Substitutions in a minibinder against an archaeal FeS cluster biogenesis domain-containing protein

The site on this archaeal FeS cluster biogenesis domain-containing protein posed a mixed chemical problem. An acidic loop, a strand with exposed backbone groups and an arginine-bearing helix lay among nonpolar side chains, and covering such a surface also takes water away from polar groups.

Target sequence: MEIRVGKGSVTIDDKILERVGKNFIVLKLTTESGPCTDAMCQIITTAEAEIKDSIDPDLLTFQLSGGYLAMDPAVYRSIDRGRQSVSIRAGRKSPLTVRNFSFVQ

Starting 90-residue binder: NNSYLGYYGRLMRESFEEAKRRAGKESLSPEELVELARAMLRIRAERAERLEISREVYIEAHRNSMLLVFGPELSEEQKRALEEYFRSLQ

Co-folded model of the target and the binder:
Amino acid sequence: MEIRVGKGSVTIDDKILERVGKNFIVLKLTTESGPCTDAMCQIITTAEAEIKDSIDPDLLTFQLSGGYLAMDPAVYRSIDRGRQSVSIRAGRKSPLTVRNFSFVQ
Amino acid sequence: NNSYLGYYGRLMRESFEEAKRRAGKESLSPEELVELARAMLRIRAERAERLEISREVYIEAHRNSMLLVFGPELSEEQKRALEEYFRSLQ
Repeated sequence: MEIRVGKGSVTIDDKILERVGKNFIVLKLTTESGPCTDAMCQIITTAEAEIKDSIDPDLLTFQLSGGYLAMDPAVYRSIDRGRQSVSIRAGRKSPLTVRNFSFVQ
Repeated sequence: NNSYLGYYGRLMRESFEEAKRRAGKESLSPEELVELARAMLRIRAERAERLEISREVYIEAHRNSMLLVFGPELSEEQKRALEEYFRSLQ
């Protein structure tokens, strides 16, 4: 299923849509450690996805077949301004994976 | 409050209960609910536009927020009036 998000899009695998049911797929910014020097590590901003049964109603929401895709304005802005084709996928036993997301200030 | 609510969630809940209290009612008429939704949309739109969120997106988000926060408490008449209001904005 492909959802238009401003000038970009989010594609969600059908297996994930079945698992989400009437619940929420939440996209949030997260940070990871990048390359380090002796003095400091680089901070890398990425996105992660999680299925939740409740959300902050202040999030931006997009209707799915039974549930909702929810995100912070900063995630929306990155997808919109970057015209990004983001995908949410799941491995057999792994958590949700967000692909093709790049943070845009 | 039942769970964590952000700024809009809290404001919507407080405004809903205050509207009932002022009207001396246990529930709002469909028309009163639409007026509340309109007032809340205006507040949401001001912040959303500063964040460069398109009108289409923040209207849908507001619709979903109203249904998520109040849906279990609304009658079918209230839900119908609310859906008709949001459809008129399209």

Initially, the binder's N-terminal region and R44 met the target loop around D58, while binder I53, V57 and A61 covered target L60. Below, residues belong to the binder unless labelled as the target's. Each round modified the best design so far, and substitutions were carried forward only where stated. All structures and effects on binding were computed, and none was tested experimentally.

1. Y8L/R44M scored far below the starting design. Y8 had lain against target D58, and R44 had hydrogen-bonded to the backbone of target D58 and L59. The variant could not be placed reliably. Methionine cannot donate arginine's side-chain hydrogen bonds, a plausible cause, although the substitutions were not separated.

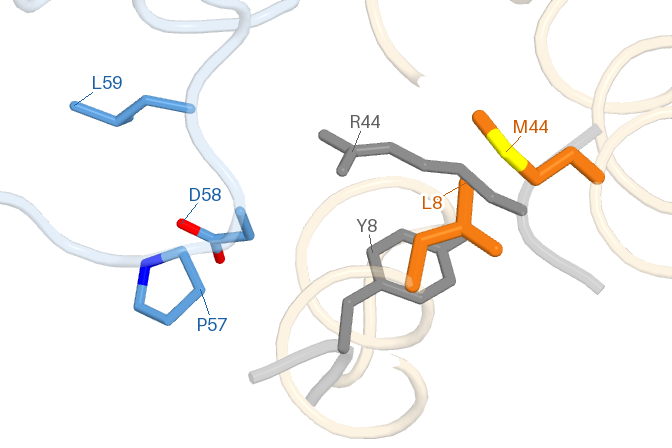
Y8L/R44M near target P57, D58 and L59, with old side chains in gray, new ones in orange and target residues in blue. Dashes in these pictures mark polar contacts in a single prediction; the text counts only contacts that most of the models share.

2. Y8F/L51Q ranked about level with the starting design, which was retained. F8 kept the packing and backbone hydrogen bond with target D58, and Q51 rested on target P73 as leucine had. The tyrosine hydroxyl therefore appeared dispensable.

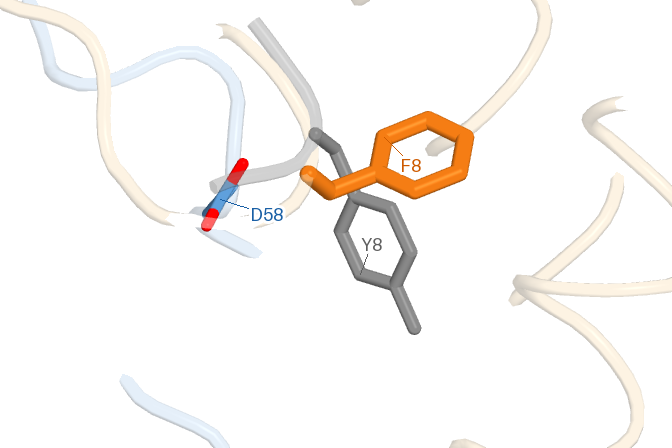
Y8F beside target D58.

3. R47H/E52R was predicted to impair binding. Neither residue at position 47 made a steady contact. E52 had formed a salt bridge with target R81, whereas R52 only grazed target Y76 and D80, making the charge reversal the likelier cause.

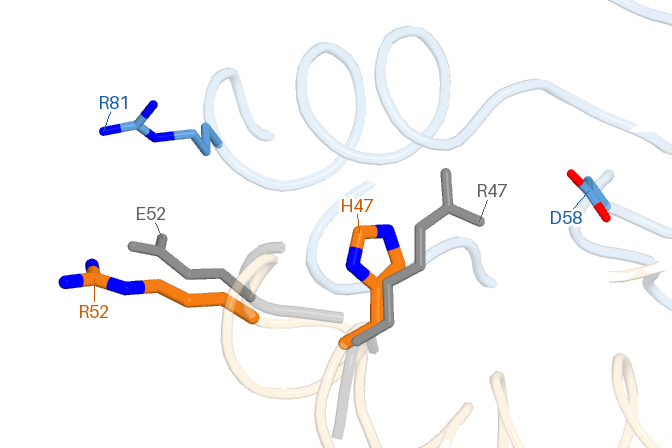
R47H/E52R with target D58 and R81.

4. L5M/A61S scored above the starting design and was carried forward. M5 preserved the contact with target P57. In helix 3, S61 still lay against target L60 but added a hydrogen bond to the backbone of target T61, and R44 gained one to the backbone of target P57. A small hydroxyl satisfying the exposed strand could explain the gain, though M5 may have contributed.

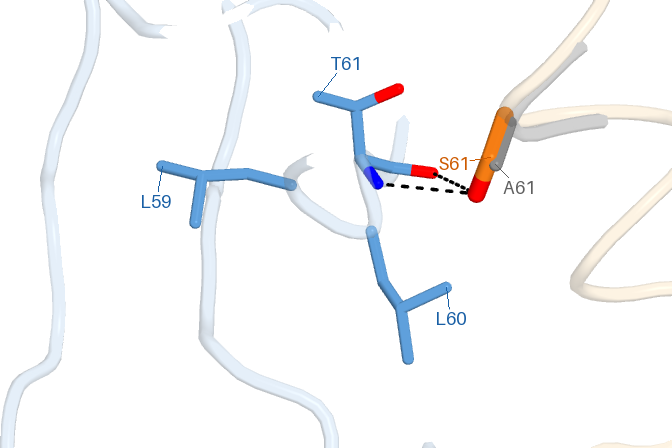
A61S beside target L59, L60 and T61.

5. Y8R was predicted to improve binding greatly and was kept. In helix 1, R8 packed against target D58 without the backbone hydrogen bond that Y8 had made. The binder shifted, bringing M5 onto target D56 and M12 onto target P57 and D58, while Y7, G9 and E60 lost hydrogen bonds. A positive charge probably suited the acidic loop, but no R8 salt bridge was seen, and the repositioning may have mattered as much.

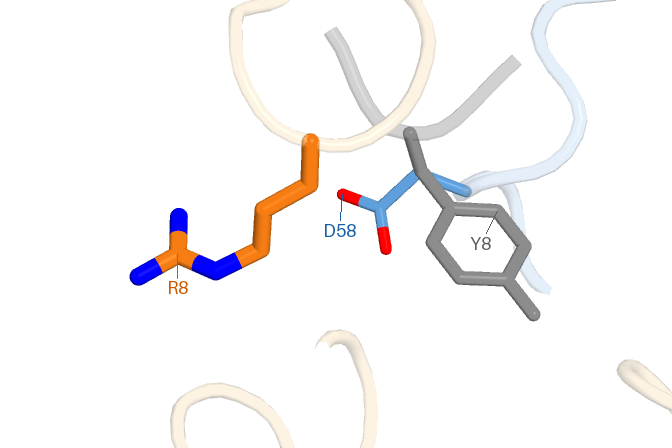
Y8R beside target D58, with the previous binder superimposed on the new pose.

6. G9Q/E52D ranked far lower than the best design so far. Position 9 remained marginal to the interface, but D52 lost the salt bridge to target R81, perhaps because aspartate is shorter than glutamate. M5, G6 and R8 also lost contacts with the acidic loop, so either substitution could have been responsible.

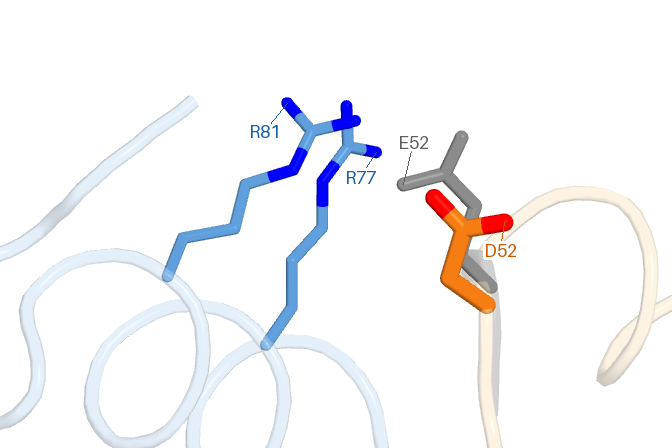
E52D near target R77 and R81.

7. F70W was predicted to be severely damaging. F70, in helix 3, had rested on target P57, whereas tryptophan found no lasting partner. The binder moved, and M5 and G6 lost their hold on the acidic loop, although R8 gained a salt bridge to target D58. The larger ring apparently did not fit the earlier arrangement.

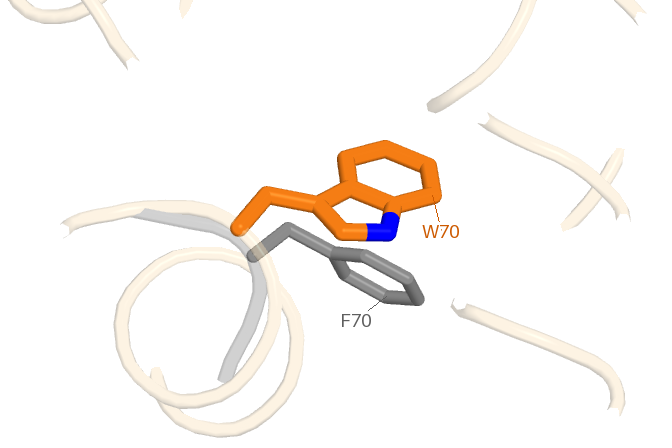
F70W, with the previous binder superimposed on the new pose.

8. L68E scored far below the best design so far. Leucine had packed against target F24 and Y68, and glutamate retained only the latter. A carboxylate was probably ill suited to this aromatic patch. Farther away, R47 lost its contacts with target D72 and P73.

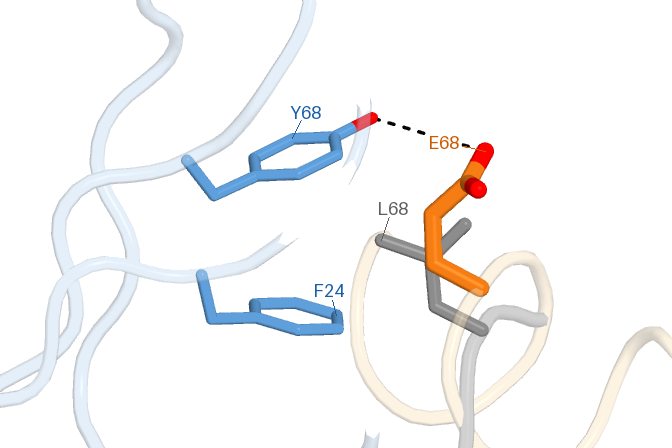
L68E beside target F24 and Y68.

9. E46R ranked lower than the best design so far. This helix 2 position had no steady target contact before or after, yet R47 lost its salt bridge to target D72, and L51 its backbone hydrogen bond to target R77. The effect seemed indirect, possibly reflecting the altered charge beside R47.

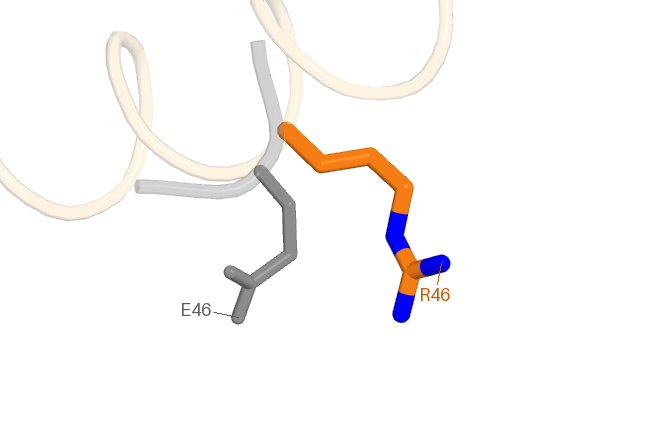
E46R on the binder.

10. N2R/I53Y was predicted to impair binding greatly. N2 had only brushed target K28 and K52, while I53, in the loop before helix 3, had nestled among target L60, P73 and Y76. No dependable complex emerged. Crowding by tyrosine was a reasonable explanation, but this round did not isolate it.

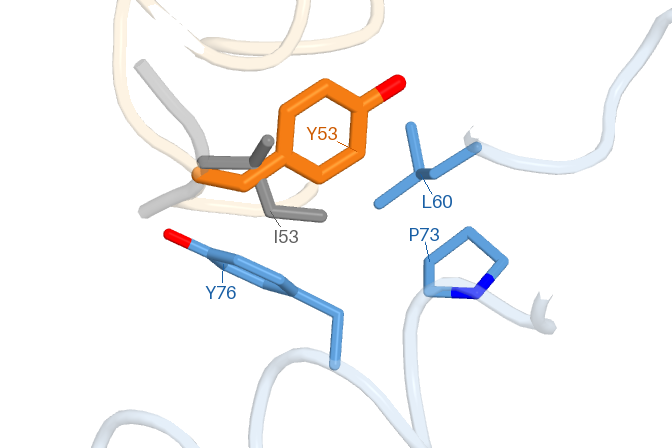
I53Y with target L60, P73 and Y76.

11. With L51F/L68F, the design ranked far lower. F51 lost leucine's contacts with target P73 and R77, whereas F68 kept its aromatic partners and also reached target I55 and P57. The binder shifted, and M5, G6 and M12 lost contacts with the acidic loop. Added packing at one position evidently did not offset the wider disruption.

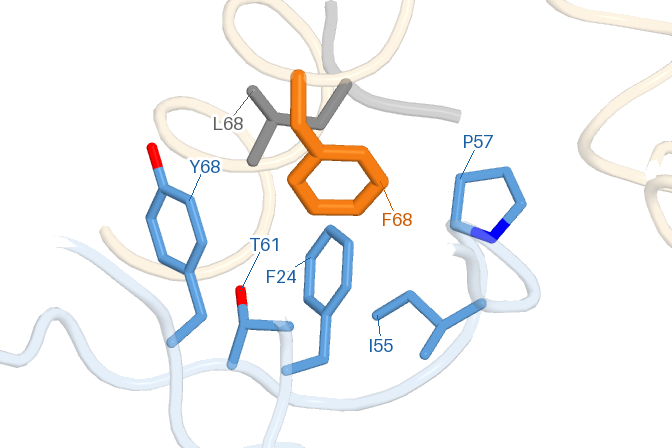
L68F among target F24, I55, P57, T61 and Y68.

12. N64F/S65G scored far below the best design so far. N64 had hydrogen-bonded to target T61, and S65 to the backbone of target P57. The variant's placement was too uncertain to assign contacts. Neither new side chain could supply those bonds, and glycine may also have destabilized helix 3.

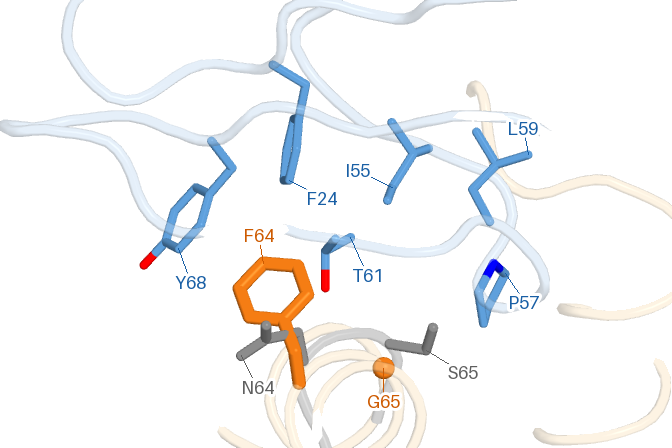
N64F/S65G near target residues including P57, T61 and Y68.

13. M5T/M12L was predicted to be strongly damaging. M5 had covered target D56 and P57, but T5 lay against target F103 in a shifted complex. L12 kept methionine's partners, target P57 and D58, and added a backbone hydrogen bond, while G6, R8 and R47 lost contacts. The flexible methionines may have supported the earlier fit, though their roles were not separated.

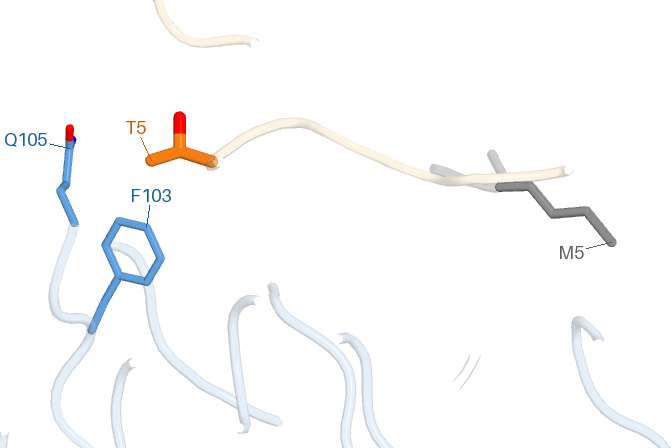
M5T near target F103 and Q105, with the previous binder superimposed on the new pose.

14. S61V ranked far lower than the best design so far. Valine still touched target L60 but lost the hydrogen bond to the backbone of target T61, and M12 left the acidic loop as the binder moved. This supported a role for the serine hydroxyl, although valine's branched bulk may also have interfered.

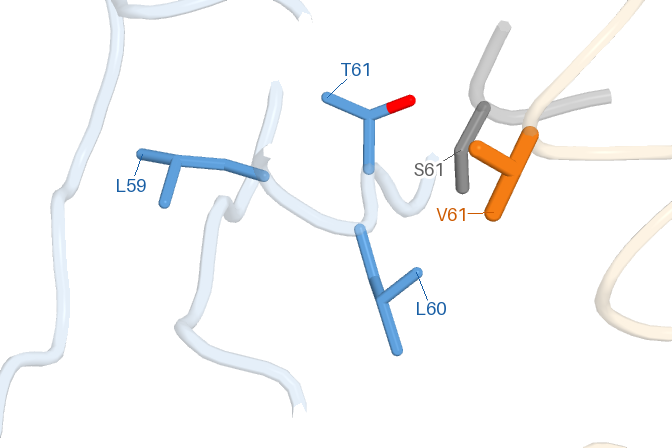
S61V beside target L59, L60 and T61.

15. R47Q was predicted to impair binding severely. Although unengaged in the starting design, R47 by now formed salt bridges with target D58 and D72 and lay against target P73. Glutamine maintained none of these, and the binder shifted, suggesting a need for a long, positively charged side chain.

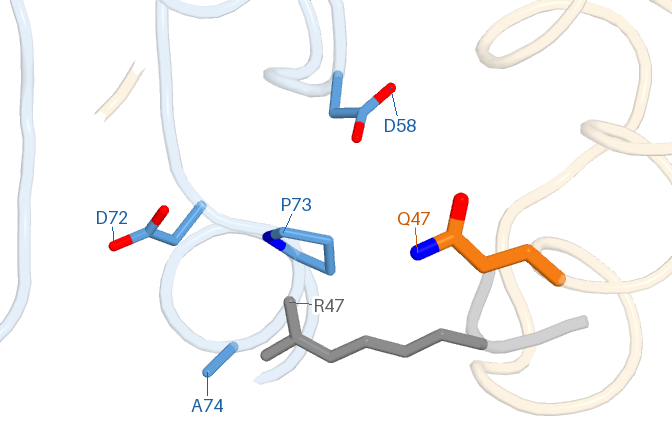
R47Q with target D58, D72, P73 and A74.

16. R44K scored far below the best design so far. Arginine had hydrogen-bonded to the backbone of target P57, D58 and L59. Lysine still packed against target D58 but bonded only to target P57. Because the charge was conserved, the spread of donors across arginine's guanidinium group probably made the difference.

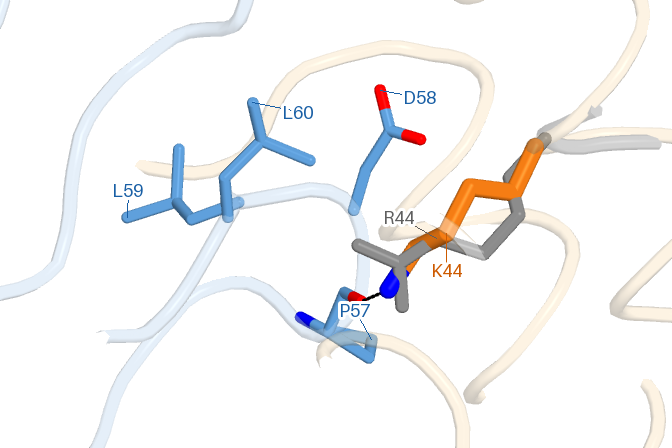
R44K beside target P57, D58, L59 and L60.

17. L68M was predicted to be highly damaging. Like glutamate in round 8, methionine kept target Y68 but lost target F24, and R47 again disengaged from target D72 and P73. Nonpolar character alone thus seemed insufficient, pointing to a preference for leucine's shape.

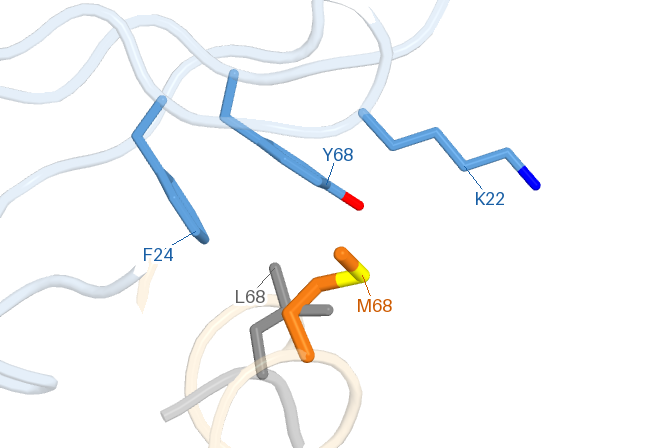
L68M near target K22, F24 and Y68.

18. R47L/V69L ranked far lower than the best design so far. L47 lost all of arginine's steady contacts. V69 had packed against target I55 and P57, whereas L69 only skimmed the proline in a shifted complex. The lost salt bridges offered an explanation consistent with round 15, leaving the effect of V69L unresolved.

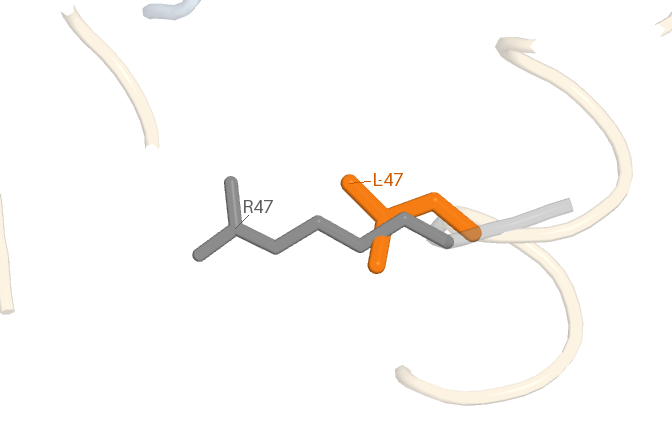
R47L, with the previous binder superimposed on the new pose.

The best design overall came from round 5, carried L5M/Y8R/A61S and scored far above the start, with a confidently predicted interface.

Final sequence: NNSYMGYRGRLMRESFEEAKRRAGKESLSPEELVELARAMLRIRAERAERLEISREVYIESHRNSMLLVFGPELSEEQKRALEEYFRSLQ

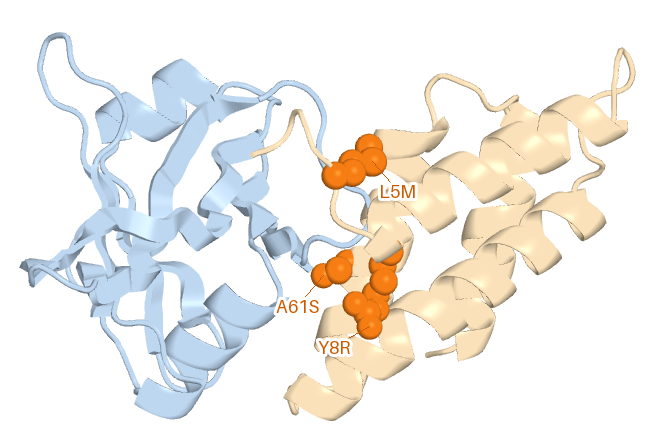
The final complex, with the target in pale blue, the binder in pale orange and the L5M/Y8R/A61S side chains as orange spheres.

Taken together, the predictions favored a binder that surrounded the target's acidic loop with arginines: R8 against target D58, R44 bonding to the loop backbone, and R47 bridging target D58 and D72. M5, M12, V69 and F70 supplied nonpolar packing around target P57. Along helix 3, the models favored small polar side chains, with S61 and N64 bonding to target T61 and S65 to target P57. I53 and V57 covered target L60 and Y76, L51 met target P73, L68 fitted target F24 and Y68, and E52 reached target R81.

The evidence was clearest at positions 8, 44, 47, 61, 68 and 70, where single substitutions were tested. The predictions argued against replacing R44, R47, S61 or L68, enlarging F70 or reversing the charge at 46. Less directly, they disfavored aromatic rings at 51 or 53, and a shorter or positively charged side chain at 52.